# Designing a minibinder against a MerR family regulator

The surface that the binder covered was built mainly from helices and their connecting loops. It offered a pair of neighbouring tyrosines, a nonpolar patch beside them and, to one side, a cluster of arginines. It belonged to a MerR family transcriptional regulator from Desulfarculus baarsii.

Target sequence: MKKQLGRPRPMAEETSTTVSYYTVAQVAAMTGVAASAIRYYDQQFEDYLALTRGPGRRRLFDDAAVARLRELRSLLTEQGLSVRQARQRLANAEHANPPADRLAAMEDKITSLEEQVRELRTIQARTLALVDRLAKGRP

Starting binder, 85 residues: PSEEEKMQTAIDLVQRAMMYPQGSEEAKQLKEEGREYLENNGSKFVDDFDAFLEEVEEHAEDEEGEESVFGRALERLMDKVRENQ

Computed backbone of the complex, before any changes:
Amino acid sequence: MKKQLGRPRPMAEETSTTVSYYTVAQVAAMTGVAASAIRYYDQQFEDYLALTRGPGRRRLFDDAAVARLRELRSLLTEQGLSVRQARQRLANAEHANPPADRLAAMEDKITSLEEQVRELRTIQARTLALVDRLAKGRP
Amino acid sequence: PSEEEKMQTAIDLVQRAMMYPQGSEEAKQLKEEGREYLENNGSKFVDDFDAFLEEVEEHAEDEEGEESVFGRALERLMDKVRENQ
Repeated sequence: MKKQLGRPRPMAEETSTTVSYYTVAQVAAMTGVAASAIRYYDQQFEDYLALTRGPGRRRLFDDAAVARLRELRSLLTEQGLSVRQARQRLANAEHANPPADRLAAMEDKITSLEEQVRELRTIQARTLALVDRLAKGRP
Repeated sequence: PSEEEKMQTAIDLVQRAMMYPQGSEEAKQLKEEGREYLENNGSKFVDDFDAFLEEVEEHAEDEEGEESVFGRALERLMDKVRENQ
């Protein structure tokens, strides 16, 4: 039996880091790519674009995802690859030498999965930690 | 090349066209190139390709749901080509 302690996610605490998110409509205005095309290419390149889902399962792009969409556009328009060729190109690059931002995204996904696994366990531990902090006069 | 291979070549051009603004000259040229490819290679599905393009363009601004109009229309077109070639 493996006991894994993952990092708990802060519930309501804001750090100093600001991340900007854009909707599909905003990305369409930024890039000139039609919203329907963006949705189609998210379906075709889901692992590459790795979009965040917001309330109501809306697609949210951070700056890195916008950059990946622009790279995809370059593969299809400037380099003339088919969708199949682009998928193969991106899969080969990831296999041989994944980029640092992709590794960071994978680490974030691993953290999220660990959070899901321990969600039932964490509720009691968080409650006990809060009670302990109140008993010791900590907020 | 089979009818499916011919249609996939034309579809590759349409997929590239989608990365340009709707109605742009680049998108129009790529779609016309796809149509001309099918004609020049004797495809019997040129009318089906035209109908597919019309459907996709009619719904290009639809933002409802998560499912792609393009993806559904493409699957219907390819199914027809596979079954009737």

Every structure and binding effect described here was predicted by computation, and none was measured.

In the starting model, the binder's first helix lay against target Y40, Y41 and the patch around L76, while the loop between its third and fourth helices reached toward the arginines. Each round mutated the binder and compared the variant with the parent sequence, meaning the best design up to that point.

## Round 1: Q15P/M19F/Y20A/K31I

Q15P/M19F/Y20A/K31I left the binder's predicted hold on the target far looser than that of the parent sequence. No reliable pose emerged. In the parent, Q15 had hydrogen-bonded to target Y40, M19 had nestled among target V33, Y41, L72, R73, L76 and T77, and Y20 had touched target T77. K31 had no steady contact. Proline may have distorted the first helix, or a rigid phenylalanine may have fitted poorly where a flexible methionine had been. The variant was discarded.

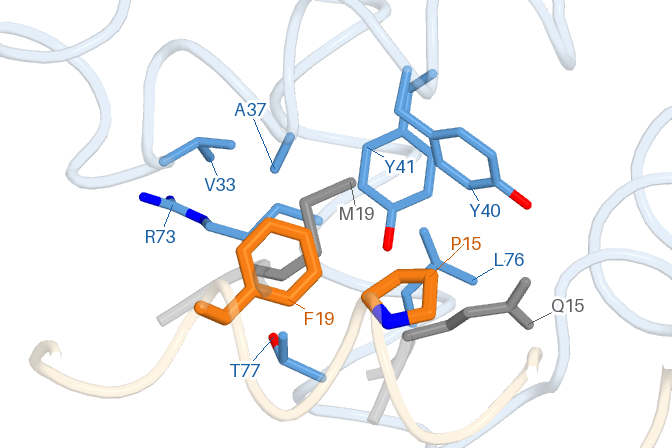
M19F and Q15P near target Y40, Y41 and L76, with old side chains in gray, new ones in orange and target residues in blue. Dashes in these pictures mark polar contacts in a single prediction; a bond that most other predictions lack is treated as absent in the text.

## Round 2: R16K/A17S

All told, the R16K/A17S variant was predicted to bind much more weakly, and was dropped. Binder R16 had hydrogen-bonded to the backbone of target L76 and G80, whereas A17 had no lasting contact. Lysine keeps the charge but lacks the broad guanidinium group that can span neighbouring carbonyls, and serine favors helices less than alanine does. Either could have mattered, and the pose was too uncertain to tell.

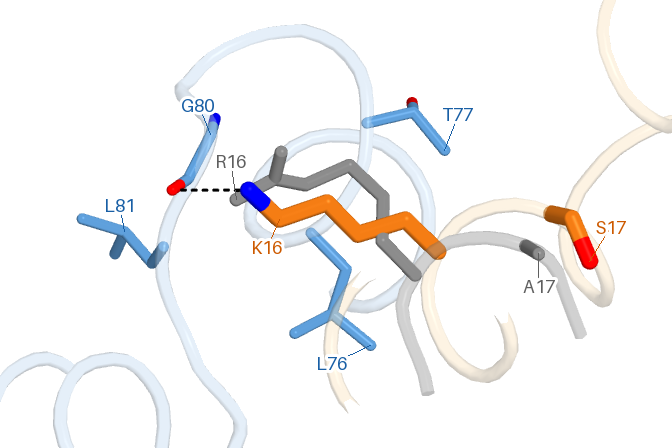
R16K and A17S beside target L76, T77, G80 and L81.

## Round 3: A60P/E63Y

The A60P/E63Y variant bound far worse in the prediction and was set aside. Binder A60, at the end of the third helix, had made a backbone hydrogen bond to target S36, and E63 had only grazed target A25 and R39. The variant could not be placed reliably, perhaps because proline constrained the backbone leading into the loop.

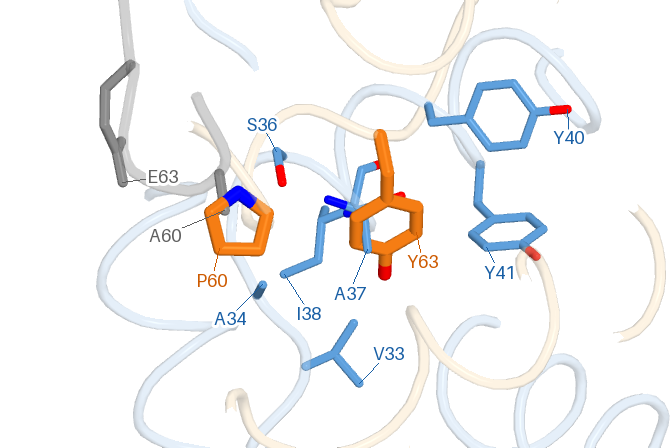
E63Y and A60P, overlaid on the earlier design's pose, near target A34, S36 and A37.

## Round 4: E54K/V56A

E54K/V56A tightened the modelled hold on the target, and the variant became the parent sequence. Both positions lay in the third helix and made no steady target contact before or after, while binder P21 lost its contact with target G32. The interface did not explain the gain. An effect on the binder's own fold was possible, since alanine suits helices better than valine.

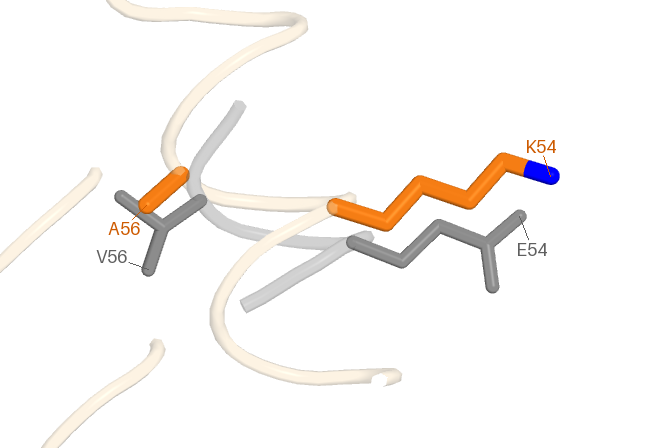
V56A and E54K, with no target residue close enough to be drawn.

## Round 5: Q15E/E63D

Overall, the Q15E/E63D variant was predicted to bind more strongly, and both mutations were carried forward. Like the glutamine before it, binder E15 hydrogen-bonded to target Y40, rested against Y40 and V83, and made a backbone hydrogen bond with Y41. D63 kept a backbone hydrogen bond to target R39. The unchanged contacts left the cause open, although a carboxylate can be a stronger acceptor than an amide for a tyrosine hydroxyl.

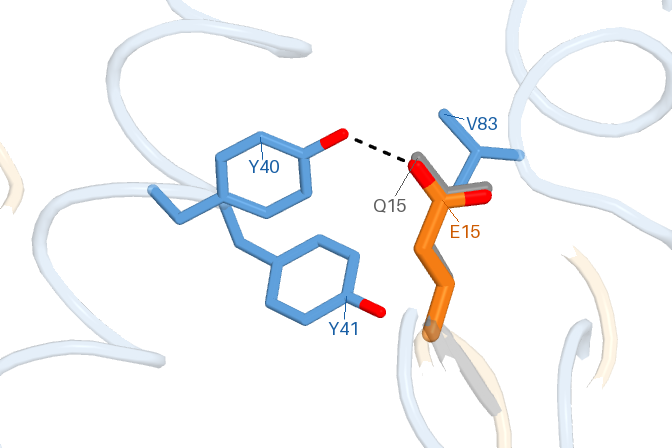
Q15E beside target Y40, Y41 and V83.

## Round 6: E15S/E66L

For the E15S/E66L variant, computed binding was much worse, so the parent sequence stood. Serine kept only the backbone bond with target Y41, and binder M18 lost contact with target Y40. In the loop, L66 still lay against target R57 and kept a backbone bond to R59, but could not form the glutamate's salt bridges to R53 and R57. Polar contacts had thus vanished at both sites, and either loss may have been costly.

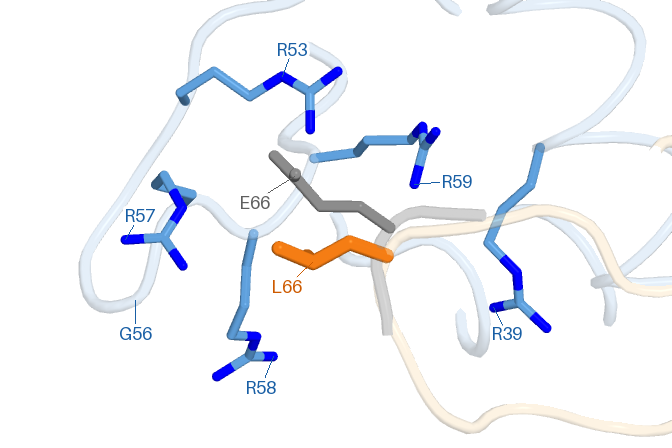
E66L among target R53, R57, R58 and R59.

## Round 7: E15A/E64N

E15A/E64N greatly loosened the predicted grip and was rejected. Alanine, like serine, kept the backbone bond with target Y41 but lost the contacts with Y40 and V83. N64 gave up a marginal contact with target R39. Elsewhere, binder D63 gained a salt bridge to that arginine and binder R16 left target T77. Because E64 had contributed so little contact, shortening residue 15 seemed the likelier cause.

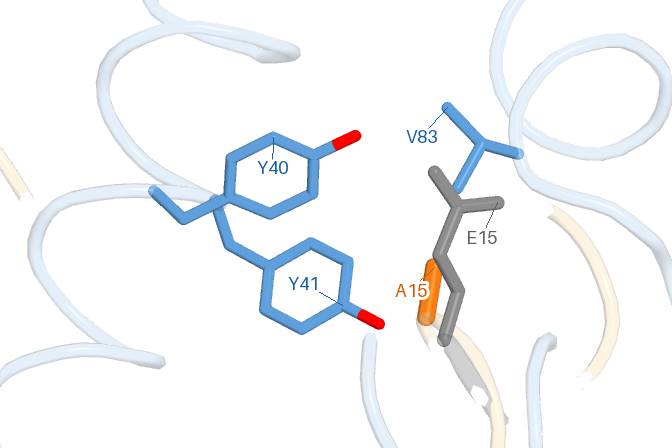
E15A facing target Y40, Y41 and V83.

## Round 8: E15V/S68L

Taken as a whole, the E15V/S68L variant was expected to bind far more weakly. It gave no dependable pose and was not kept. Binder S68 had hydrogen-bonded to the backbone of target S36 while lying against R39 and Y40. Neither new side chain could hydrogen-bond, so valine could not replace the link from E15 to target Y40, and leucine may also have crowded the space beneath the loop.

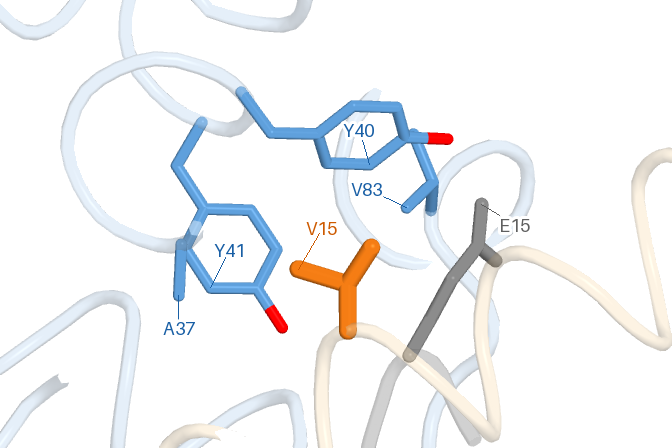
E15V near target A37, Y40, Y41 and V83.

## Round 9: M19Q/Y20I/S68Y/F70Y

The M19Q/Y20I/S68Y/F70Y variant was modelled as a much poorer binder and was discarded. Glutamine put a polar amide where M19 had packed against target L72 and L76, and isoleucine replaced the ring that had touched target T77. Binder positions 68 and 70, both previously against target Y40, became larger. Burying a polar group or crowding Y40 could each have hurt, but no credible pose was available to distinguish them.

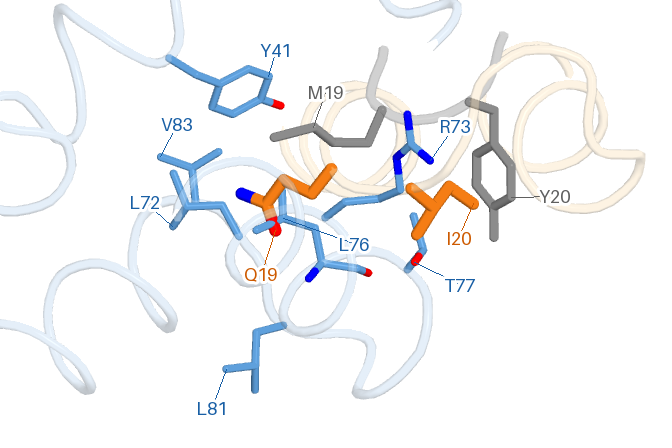
M19Q and Y20I, overlaid on the earlier design's pose, near target Y41, L72, L76 and T77.

## Round 10: D12E/E64K

D12E/E64K left the predicted hold about as it was, and the parent sequence was retained. Binder residue 12 still touched target S82, and residue 64 still only brushed target R39 despite its reversed charge. Binder D63 gained a salt bridge to target R39 and S68 a hydrogen bond to target S36, while R16 lost contact with target T77. Both mutated positions appeared to be peripheral.

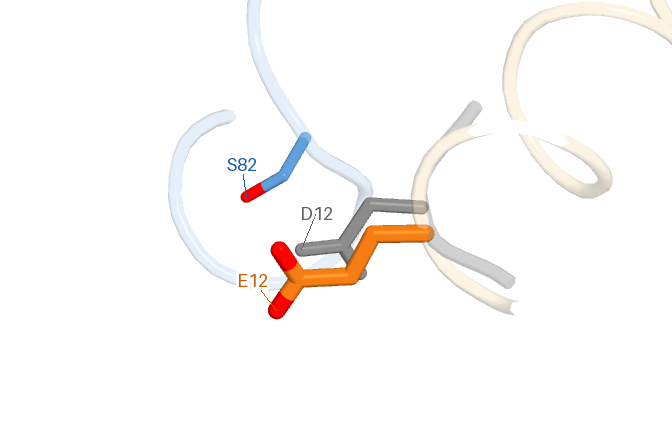
D12E next to target S82.

## Round 11: K31T/E36S/D63E/R72N

On balance, the K31T/E36S/D63E/R72N variant was predicted to bind more strongly, and it became the parent sequence. Binder positions 31, 36 and 72 had no steady target contact in either form. Restoring glutamate at 63 exchanged a backbone bond to target R39 for packing against A25. Nearby, binder E66 gained contact with target R58, a salt bridge to R59 and a hydrogen bond to the R59 backbone. Better seating of the loop may have helped, though no single mutation could be credited.

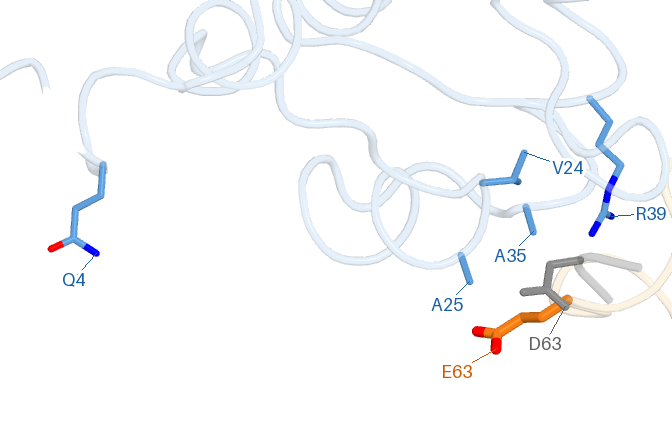
D63E near target V24, A25 and R39.

## Round 12: M19D/S68F

Predicted binding was far worse for the M19D/S68F variant, which had no trustworthy pose and was dropped. Aspartate introduced a charge where M19 had filled the largely nonpolar site lined by target V33, Y41, L72 and L76, and stripping water from a carboxylate is costly. Phenylalanine again placed bulk at binder position 68, next to target R39 and Y40. Either change might have been enough.

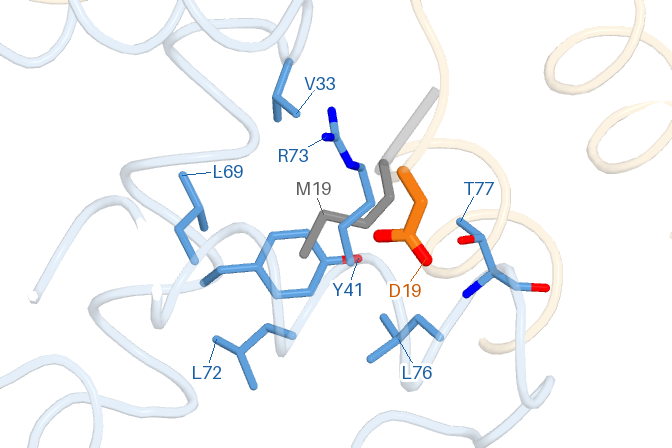
M19D, overlaid on the earlier design's pose, among target V33, Y41, L72 and L76.

## Round 13: D62Y/S68D

D62Y/S68D made the computed hold tighter, and both mutations entered the parent sequence. Binder Y62 kept the backbone hydrogen bond to target R39, a contact that needs no particular side chain. D68 stayed against target Y40 but no longer packed against R39. A short acidic residue may have suited this arginine-rich neighbourhood, yet no new salt bridge appeared, and the contacts did not account for the gain.

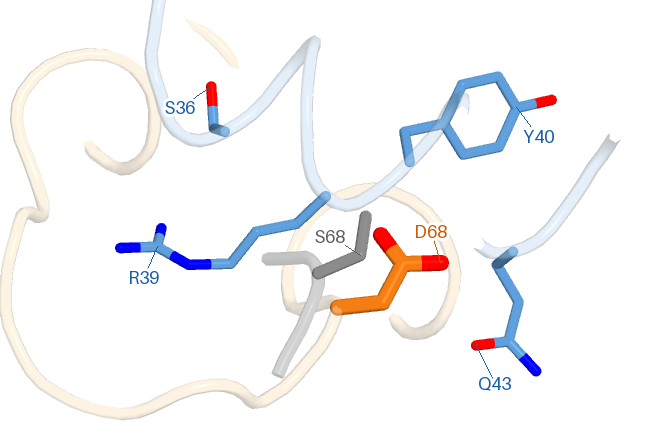
S68D near target S36, R39, Y40 and Q43.

## Round 14: E15R/Y20K

All told, the E15R/Y20K variant was predicted to bind much more weakly and was rejected. R15 preserved the glutamate's contacts, including the hydrogen bond to target Y40, and K20 still touched target T77. However, binder D12 lost target S82 and binder R16 lost its hold on target L76, although Q22 gained contact with target A34. Added positive charge on both sides of R16 may have unsettled it. Reaching Y40 was evidently no guarantee of a good prediction.

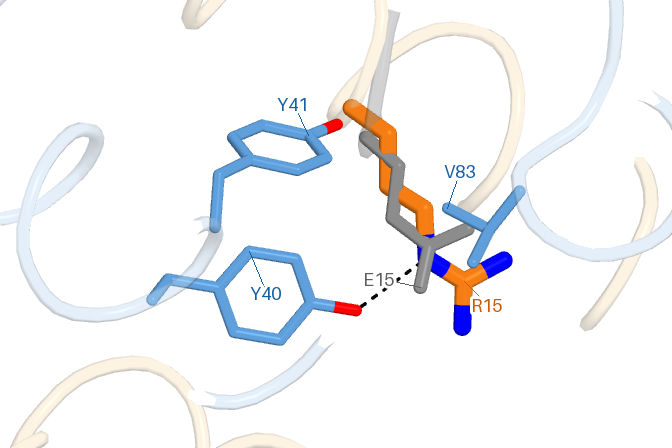
E15R beside target Y40, Y41 and V83.

## Round 15: D12T/F70L

The D12T/F70L variant bound about as well as the parent sequence in the prediction, and did not replace it. Threonine maintained the contact with target S82. Leucine, in the fourth helix, packed against target Y40 as phenylalanine had and also reached target S36, while binder R16 regained target T77. Position 70 therefore seemed able to manage with a nonpolar side chain that was not aromatic.

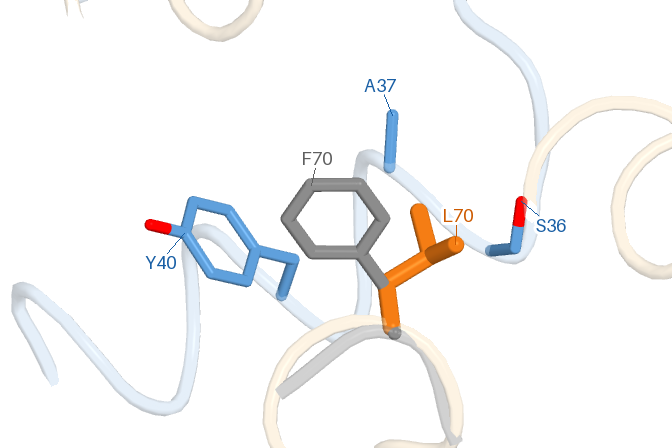
F70L against target S36, A37 and Y40.

## Round 16: D68E/F70Y

D68E/F70Y left the modelled grip far looser and was not adopted. Each mutation added little bulk, yet E68 lost steady contact with the target and Y70 only skimmed target Y40. Binder E66 also lost its packing against target R58 and its hydrogen bonds involving the R59 backbone. A new salt bridge from binder E67 to target R59 did not compensate. The space around Y40 may have been too snug for the enlarged pair.

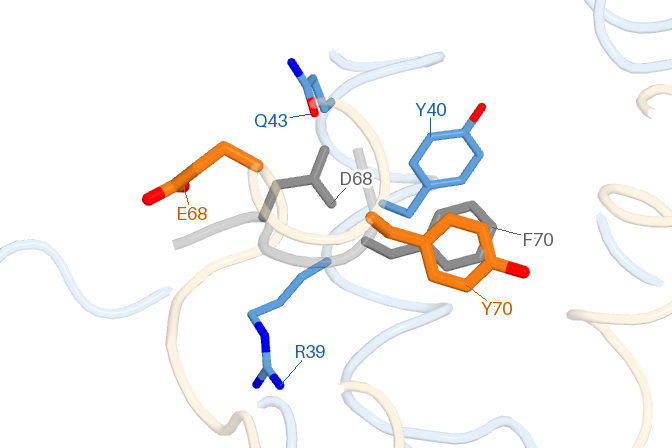
D68E and F70Y near target R39, Y40 and Q43.

## Round 17: E15F/A60N

Overall, the E15F/A60N variant was expected to bind much more weakly, and was set aside. The binder shifted, with F15 lying across target S36, A37, Y40 and Y41, and N60 hydrogen-bonding to target S36, which alanine had only grazed. Binder Q8 and D12 now hydrogen-bonded to target Y40, and R16 made a backbone bond with Y41. Meanwhile, binder M18 lost target A37 and Y40, and D12 left target S82. The new contacts apparently came at the price of a poorer overall fit.

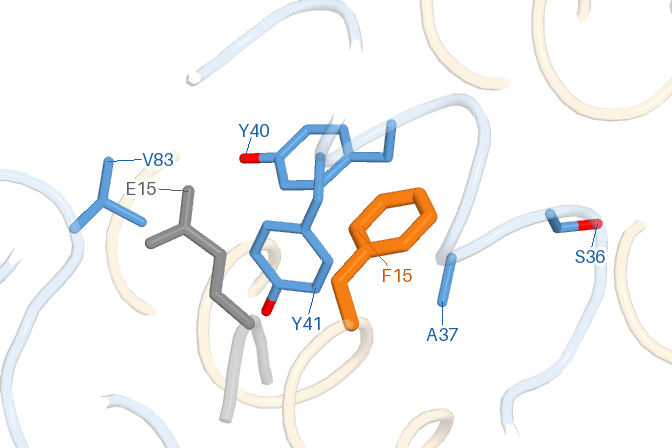
E15F near target S36, A37, Y40 and Y41.

## Round 18: D12W/G65N/E66D/E67D

The D12W/G65N/E66D/E67D variant fared far worse in predicted binding and was discarded. D66 retained the glutamate's bonds to target R59, and a backbone hydrogen bond to target R39 passed from binder residue 65 to D67. W12 still touched target S82, but binder R16 lost its hydrogen bonds to the backbone of target L76 and G80. The large tryptophan, one helical turn away, may have displaced R16, although losing the loop's flexible glycine could also have contributed.

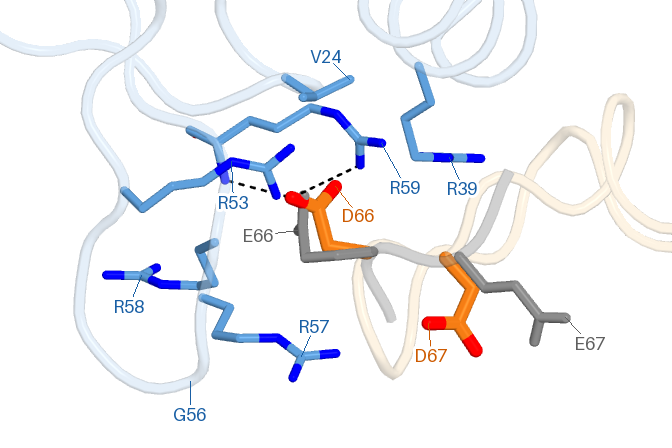
E66D and E67D near target R39, R57, R58 and R59.

## What the predictions favored

The best design came from round 13 and differed from the start by Q15E/K31T/E36S/E54K/V56A/D62Y/S68D/R72N. It had a confidently modelled interface and was predicted to bind far better than the starting binder.

Final sequence: PSEEEKMQTAIDLVERAMMYPQGSEEAKQLTEEGRSYLENNGSKFVDDFDAFLKEAEEHAEYEEGEEDVFGNALERLMDKVRENQ

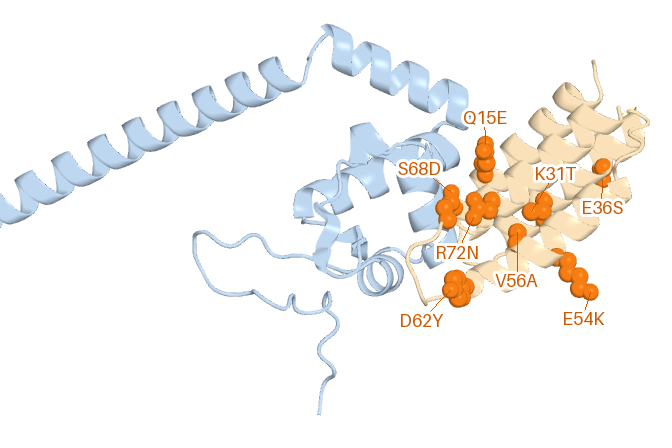
The final complex, with the target in pale blue, the binder in pale orange and side chains that differ from the start as orange spheres.

Because mutations always came in groups, the preferences at individual positions remained inferences. In the first helix, the predictions favored glutamate at 15, or the original glutamine, to hydrogen-bond with target Y40, and arginine at 16 to engage the backbone of target L76 and G80. They favored keeping methionine at 19 in the nonpolar site by target L72 and L76. It was flanked by binder M18, against the target's two tyrosines, and binder Y20, on target T77.

In the loop and fourth helix, the preferred arrangement had backbone hydrogen bonds from binder 62 and 65 to target R39, and glutamate at 66 paired with target R59. Target Y40 was best covered by a short polar residue at 68 and phenylalanine or leucine at 70, alongside binder L74. Positions 12 and 64 tolerated some variation.

The predictions argued against proline in the contacting helices, very short, nonpolar or positively charged residues at 15, polar or aromatic replacements at 19, and added bulk at 68 or 70. They also disfavored changes that loosened binder R16 from the target backbone or pulled binder E66 away from the target's arginines.